# A minibinder at a methionine-rimmed site on an activator of HSP90 ATPase

A methionine sits at the end of one of the target's helices, where side chains from distant parts of the binder converge. Beside it lies a surface rich in tryptophan, proline and further methionines. The target is an activator of HSP90 ATPase from Chloroflexota, possibly one domain of it, and the binder is a helical protein of 66 residues.

Target sequence: MTENRNATTSTDAIFRVERVFNAPRETVFAAYTQAEHLTQWWAPRPWRVSYCTVDLRPGGEWRYCMAGPAGEEAWGKATYREIVAPERLVYEDAFTDADGVTNPALPVSVTTIVFEDLGGGRTRMSASAVFASPEALQAVIDMGMEEGMNMCLDQLVELLATL

Starting binder: QKFSPARPRDYVFAHNKLMRLIEELKKSKDKKEKEKLEEKIEKLLAAFGDDMLEFMKDLVEEALKR

Every structure and outcome here is a computed prediction, and none is a laboratory measurement. Each mutant is made from the running best, initially the starting binder, and is compared with it. Mutations always refer to binder residues.

## The N-terminal loop and first helix

The first mutant is F3->Y + A6->P. In the binder's opening loop, F3 rests on target V140 and M143, and A6 on target P107, V108 and S109. In sum, the predicted change is neutral, and neither mutation is kept. Y3 moves to target E135, A136 and A139, while P6 meets target S109 and F131. The loop seems able to trade one patch of surface for another.

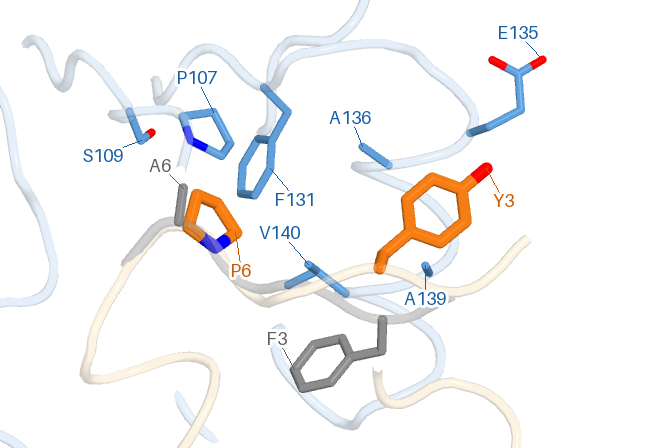
F3->Y + A6->P near target S109, F131, E135, A136 and A139, with old side chains gray, new ones orange and target residues blue. Throughout, dashed lines are the polar contacts of just the one model drawn; only those that persist from model to model count as bonds in the text.

F13->W + H15->R alters the first helix. F13 lies among target P44, M145, G148, M149 and C152, and H15 leans on target W47 while hydrogen-bonding to target E72. This variant looks like a worse binder than the running best in the prediction. W13 keeps its neighbors and adds a hydrogen bond to the target's G148 backbone, and R15 forms a salt bridge with target E72. Binder N16, however, loses its bond to the target's R45 backbone. Either larger side chain may unsettle the helix enough to outweigh the new polar contacts.

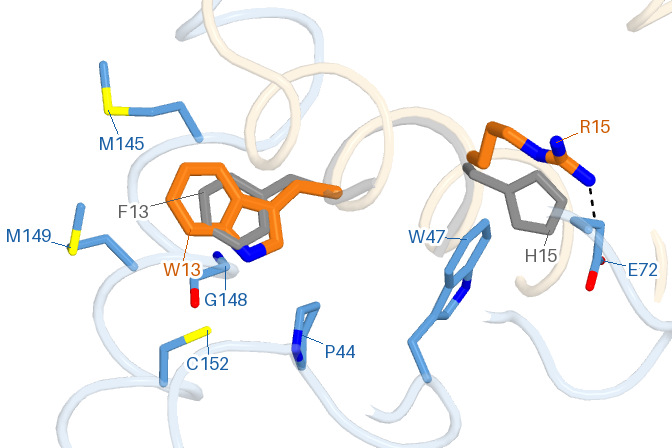
F13->W + H15->R with target P44, W47, E72, M145, G148, M149 and C152.

In S4->I + P8->A, the original serine only grazes target P107, whereas the proline nestles against target Y64, G76, A94 and F95. The computed call is no difference. I4 reaches target L106, and A8 retains only target F95. Gains in the loop, including a backbone hydrogen bond from binder A6 to target F95, may offset the lost proline packing.

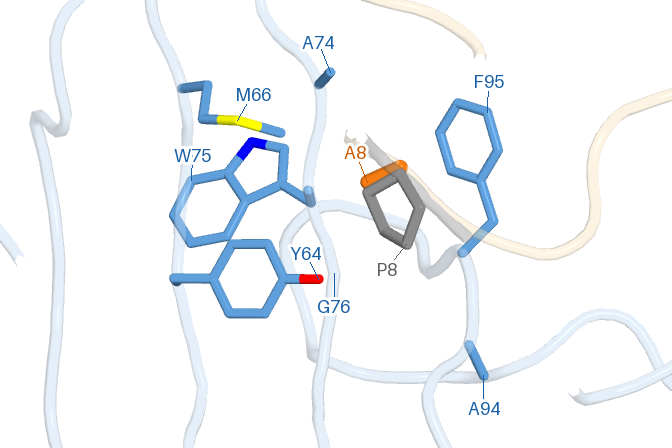
P8->A with target Y64, G76, A94 and F95.

V12->L + N16->D changes a valine seated against target P44, W47 and M66, and an asparagine hydrogen-bonded to target W47 and the R45 backbone. The mutant is predicted to bind less tightly than the running best. L12 has the same partners as valine, but D16 keeps only the W47 bond, and binder H15 loses its bond to target E72. Aspartate cannot donate a hydrogen bond as an amide can, a plausible cause, though the bulkier leucine may contribute.

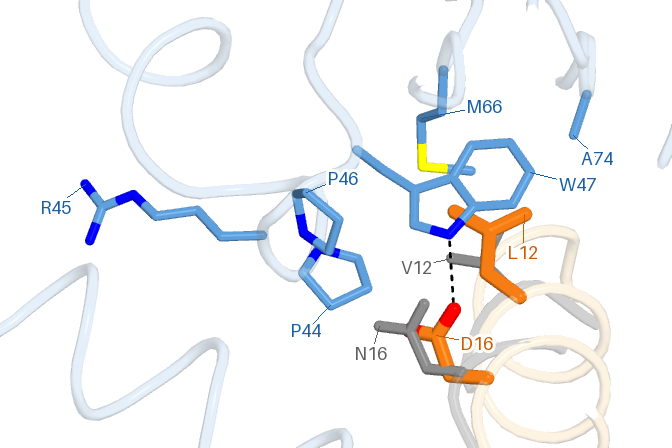
V12->L + N16->D with target P44, R45, W47 and M66.

A6->E + R7->S replaces the alanine beside target P107, V108 and S109 and an arginine lying against target D93 and S109. The prediction amounts to a neutral change. E6 touches target P107 and F131 and makes a backbone hydrogen bond with target S109, while S7 makes only glancing contact. Binder F3 shifts to target E135 and A136, again suggesting an adaptable loop.

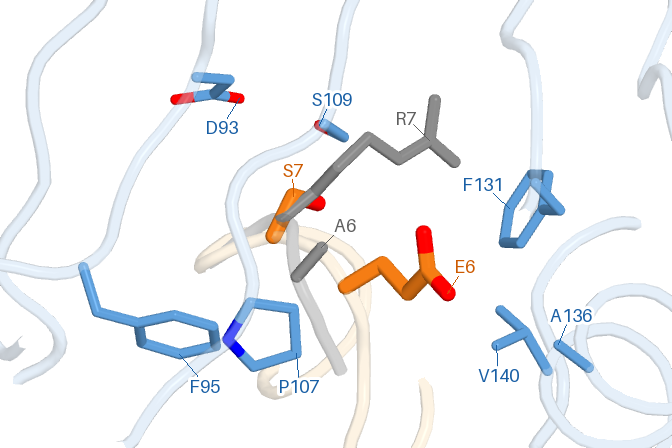
A6->E + R7->S with target D93, P107, S109 and F131.

P5->N + R9->L removes a proline resting on target F95 and an arginine that touches target W42, M66 and M149 and hydrogen-bonds to the W42 backbone. As modelled, it looks neither better nor worse than the running best. N5 settles by target P107, F131 and A136 and bonds to the target's A132 backbone. L9 still meets target W42 and M66, so leucine may stand in for the arginine's nonpolar stem.

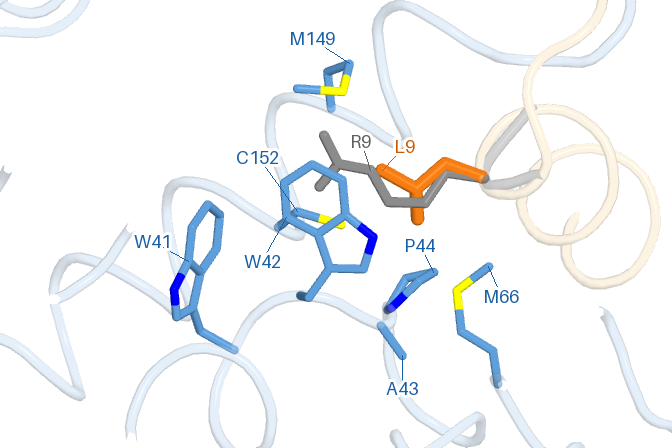
R9->L with target W42, M66 and M149.

## The other helices and the rim of the site

L59->F + R66->K changes two binder residues that merely brush target E72 and A70, respectively. The predicted verdict is no difference. F59 remains marginal and K66 has no lasting partner, so both probably lie too far out to matter.

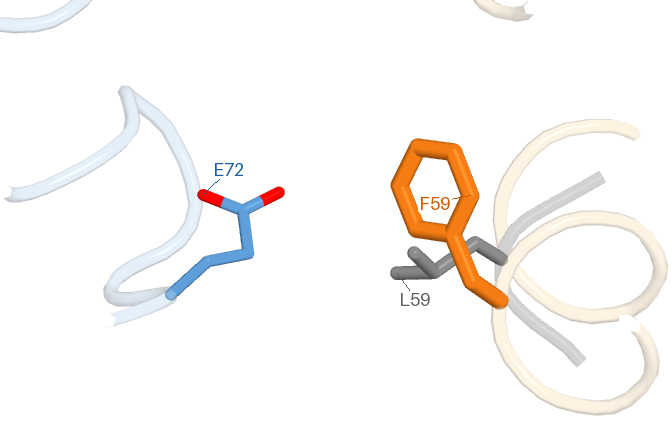
L59->F with target E72.

In S4->Q + L44->M, the serine is the one skimming target P107, and the leucine, in the binder's second helix, rests against target M143. This variant is expected to bind more tightly, and it becomes the running best. Q4 makes no persistent contact, and binder M44 meets the same target methionine. A flexible thioether might fit that neighbor better than branched leucine does, but the contacts neither explain the gain nor show which mutation supplies it.

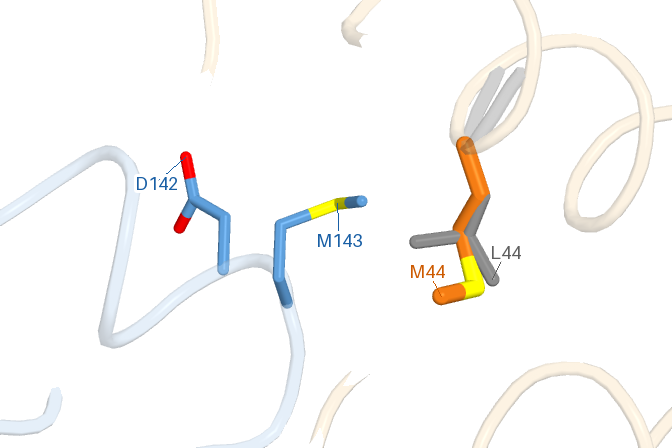
L44->M with target D142 and M143.

F3->M + Y11->F acts on two aromatic residues, F3 against target V140 and M143, and Y11 against target F95. The predicted result is a setback. M3 touches only target A139, while F11 keeps target F95 and adds A74. Losing the ring at position 3 may be the cost, since tyrosine was tolerated there, but the two mutations are not separated.

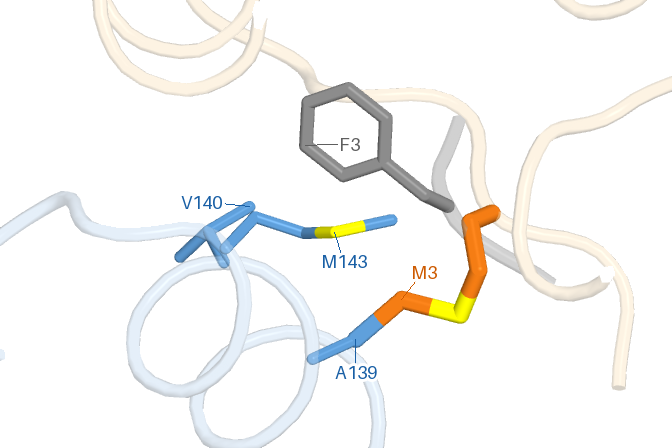
F3->M with target A139, V140 and M143.

Q1->N + F55->N shortens a terminal residue touching target E135 and replaces a third-helix ring that just reaches target E72. The modelled variant appears no better and no worse than the running best. N1 stays with target E135, and N55 has no stable contact. The ring apparently contributes little in this arrangement.

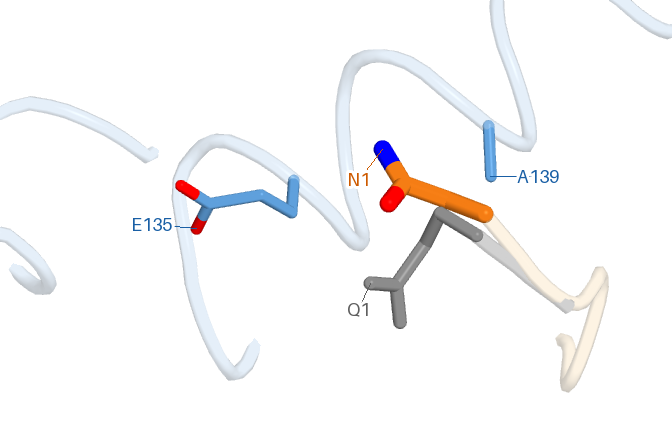
Q1->N with target E135 and A139.

Y11->L + F55->W changes the tyrosine against target F95 and the same peripheral phenylalanine. The computed call is again no difference. L11 preserves the F95 contact, and W55 only skims target W47, E72 and E73. Position 11 seems not to need an aromatic ring.

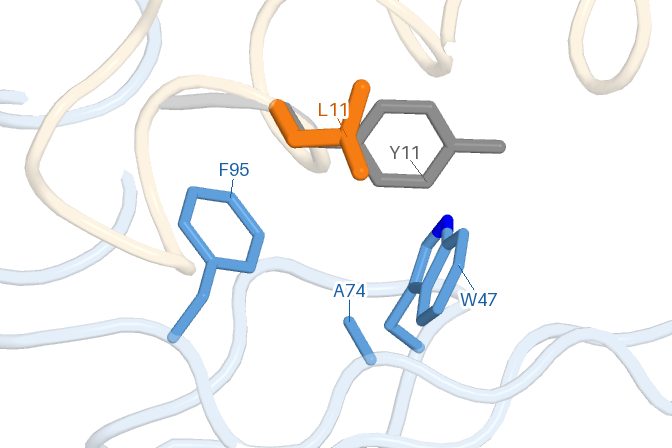
Y11->L with target W47, A74 and F95.

Y11->E + M19->A replaces that tyrosine, still on target F95, and a first-helix methionine with no regular target partner. The mutant is predicted to bind more tightly and becomes the running best, carrying both mutations forward with Q4 and M44. E11 still lies against target F95, presumably through its methylene groups, and A19 stays clear of the target. In the loop, binder F3, Q4 and A6 gain contacts with target A139, P107 and F131, respectively. The benefit may be indirect, and neither mutation can claim it alone.

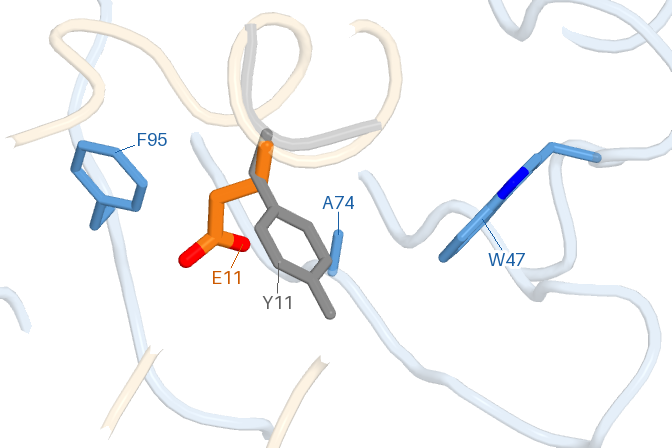
Y11->E with target W47, A74 and F95.

## Around target M143 and W47

M44->K + F48->D introduces charges at two binder positions that both press on target M143. The predicted outcome is a large setback. K44 still reaches the methionine, but D48 has no dependable contact, and binder H15 loses its bond to target W47. Charged groups are costly to strip of water and probably make poor cover for this nonpolar side chain.

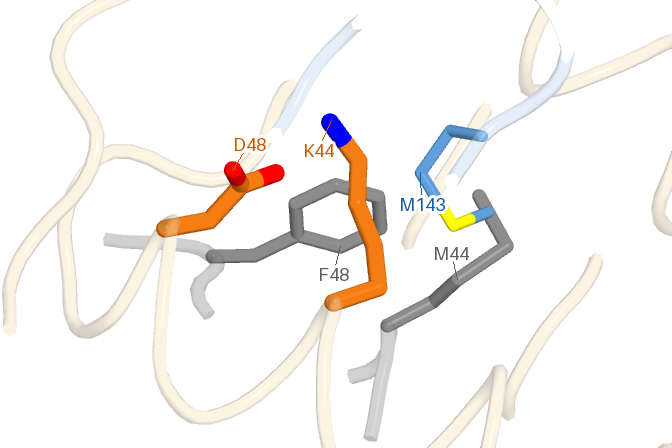
M44->K + F48->D with target M143, the old binder laid onto the new pose.

F48->L + D58->V changes the same ring on target M143 and an aspartate that touches target A70, close to the like charge of target E72. In the prediction, this is a far worse binder than the running best. L48 maintains the M143 contact, while V58 loses touch with the target, and removing the possible repulsion brings no rescue. Both replacements of F48 accompany large losses, suggesting that its ring matters, perhaps through sulfur–aromatic packing or support of the binder's fold. Neither is tested alone.

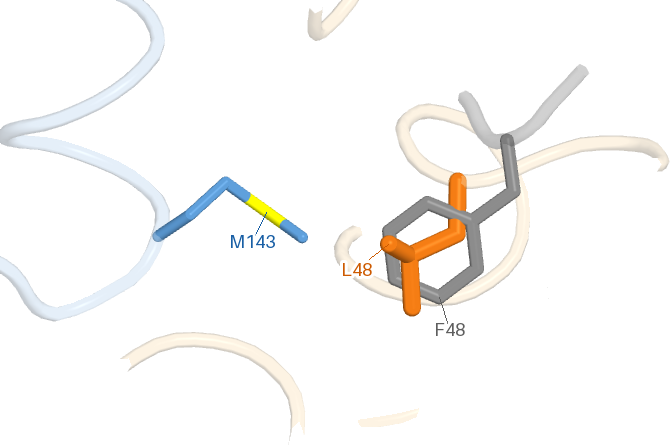
F48->L with target M143.

N16->W + F55->N replaces the asparagine bonded to target R45 and W47, and a phenylalanine that now rests on target W47 and A74. The predicted call is worse. W16 keeps the R45 backbone bond and spreads over target P44, W47, E147, G148 and M151, but gives up the hydrogen bond to W47. N55 bonds to the backbone of target A70 and G71. Extra surface may not repay the lost bond at position 16, although F55 also has more to lose than when it was replaced before.

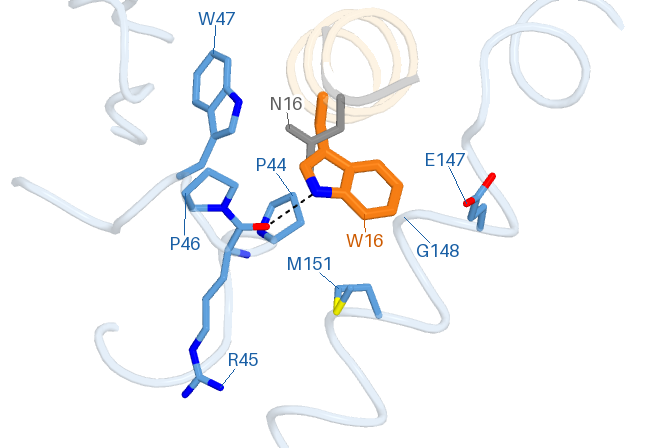
N16->W with target P44, R45, W47, E147, G148 and M151.

F3->L + N16->L removes the ring lying on target A139, V140 and M143, along with the doubly hydrogen-bonded asparagine. The variant is expected to bind less tightly than the running best. L3 retains only target A139, and L16 touches target P44, W47 and M151 with neither hydrogen bond. Aspartate, tryptophan and leucine each forfeit at least one of these bonds, which suggests that the amide's ability to both donate and accept suits this spot.

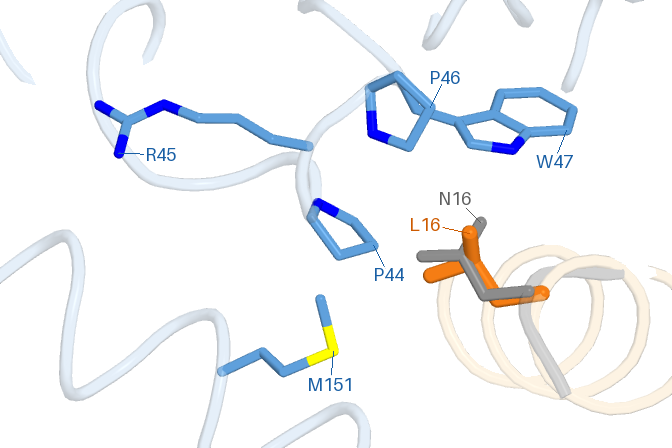
N16->L with target P44, R45, W47 and M151.

F3->L + A6->F pairs the same replacement of F3 with enlargement of the alanine, now beside target F131. The computed result is a setback. L3 touches target A139 and M143, and F6 reaches target P107, F131, A132 and A136. The broader contact at position 6 does not make this a better design. As in the other mutants with a nonaromatic residue at position 3, the missing ring is a likely contributor.

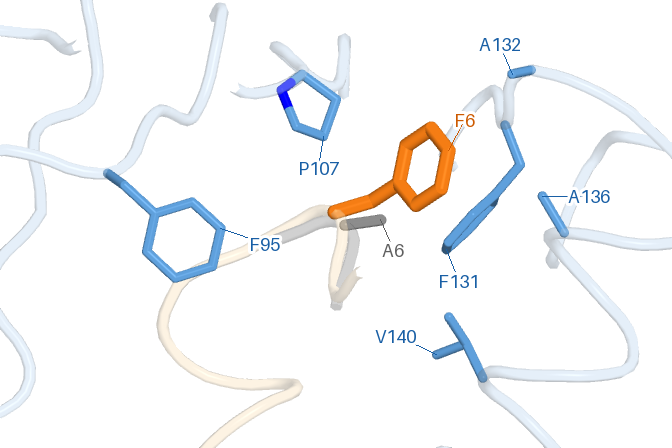
A6->F with target P107, F131, A132 and A136.

R7->S + D10->G trims side chains that touch target S109 and V140, respectively. The modelled variant looks about as good as the running best, which stays in place. S7 brushes target D93, F95 and S109, and G10 has no lasting contact. Binder A14 gains a backbone hydrogen bond with target M143, which may compensate, or the trimmed side chains may simply contribute little.

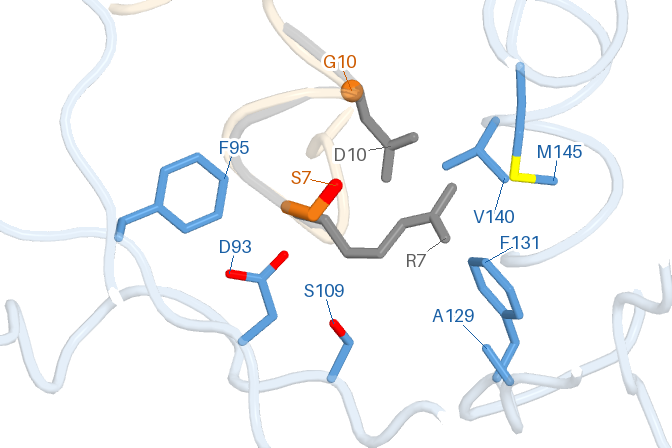
R7->S + D10->G with target D93, F95, S109 and V140.

## What the site asks of a binder

The best design overall carries S4->Q + Y11->E + M19->A + L44->M. It is predicted to be a far better binder than the start, with a confidently modelled interface.

Final binder: QKFQPARPRDEVFAHNKLARLIEELKKSKDKKEKEKLEEKIEKMLAAFGDDMLEFMKDLVEEALKR

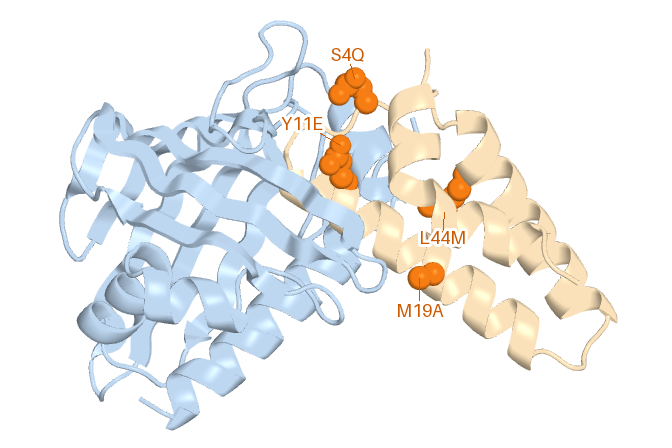
The whole final complex, with the target pale blue, the binder pale orange and side chains that differ from the start as orange spheres.

The predictions favor nonpolar cover for target M143, with phenylalanine at binder position 48 and methionine at 44. They also favor an aromatic residue at position 3, near target A139 and V140. Along the first helix, they favor V12 against target P44, W47 and M66, F13 against target M145, M149 and C152, H15 between target W47 and E72, and an N16 amide bonded to target W47 and the R45 backbone. Because all mutations come in pairs, these preferences are inferences.

There is more latitude at the binder's termini, at positions 4 to 10 and along parts of the third helix. Position 11 can meet target F95 without a ring, and the predictions favor glutamate there together with alanine at 19. They argue against charges at 44 and 48, loss of the rings at 3 and 48, added bulk at 12, 13 and 15, and trading the paired hydrogen bonds of N16 for more nonpolar surface.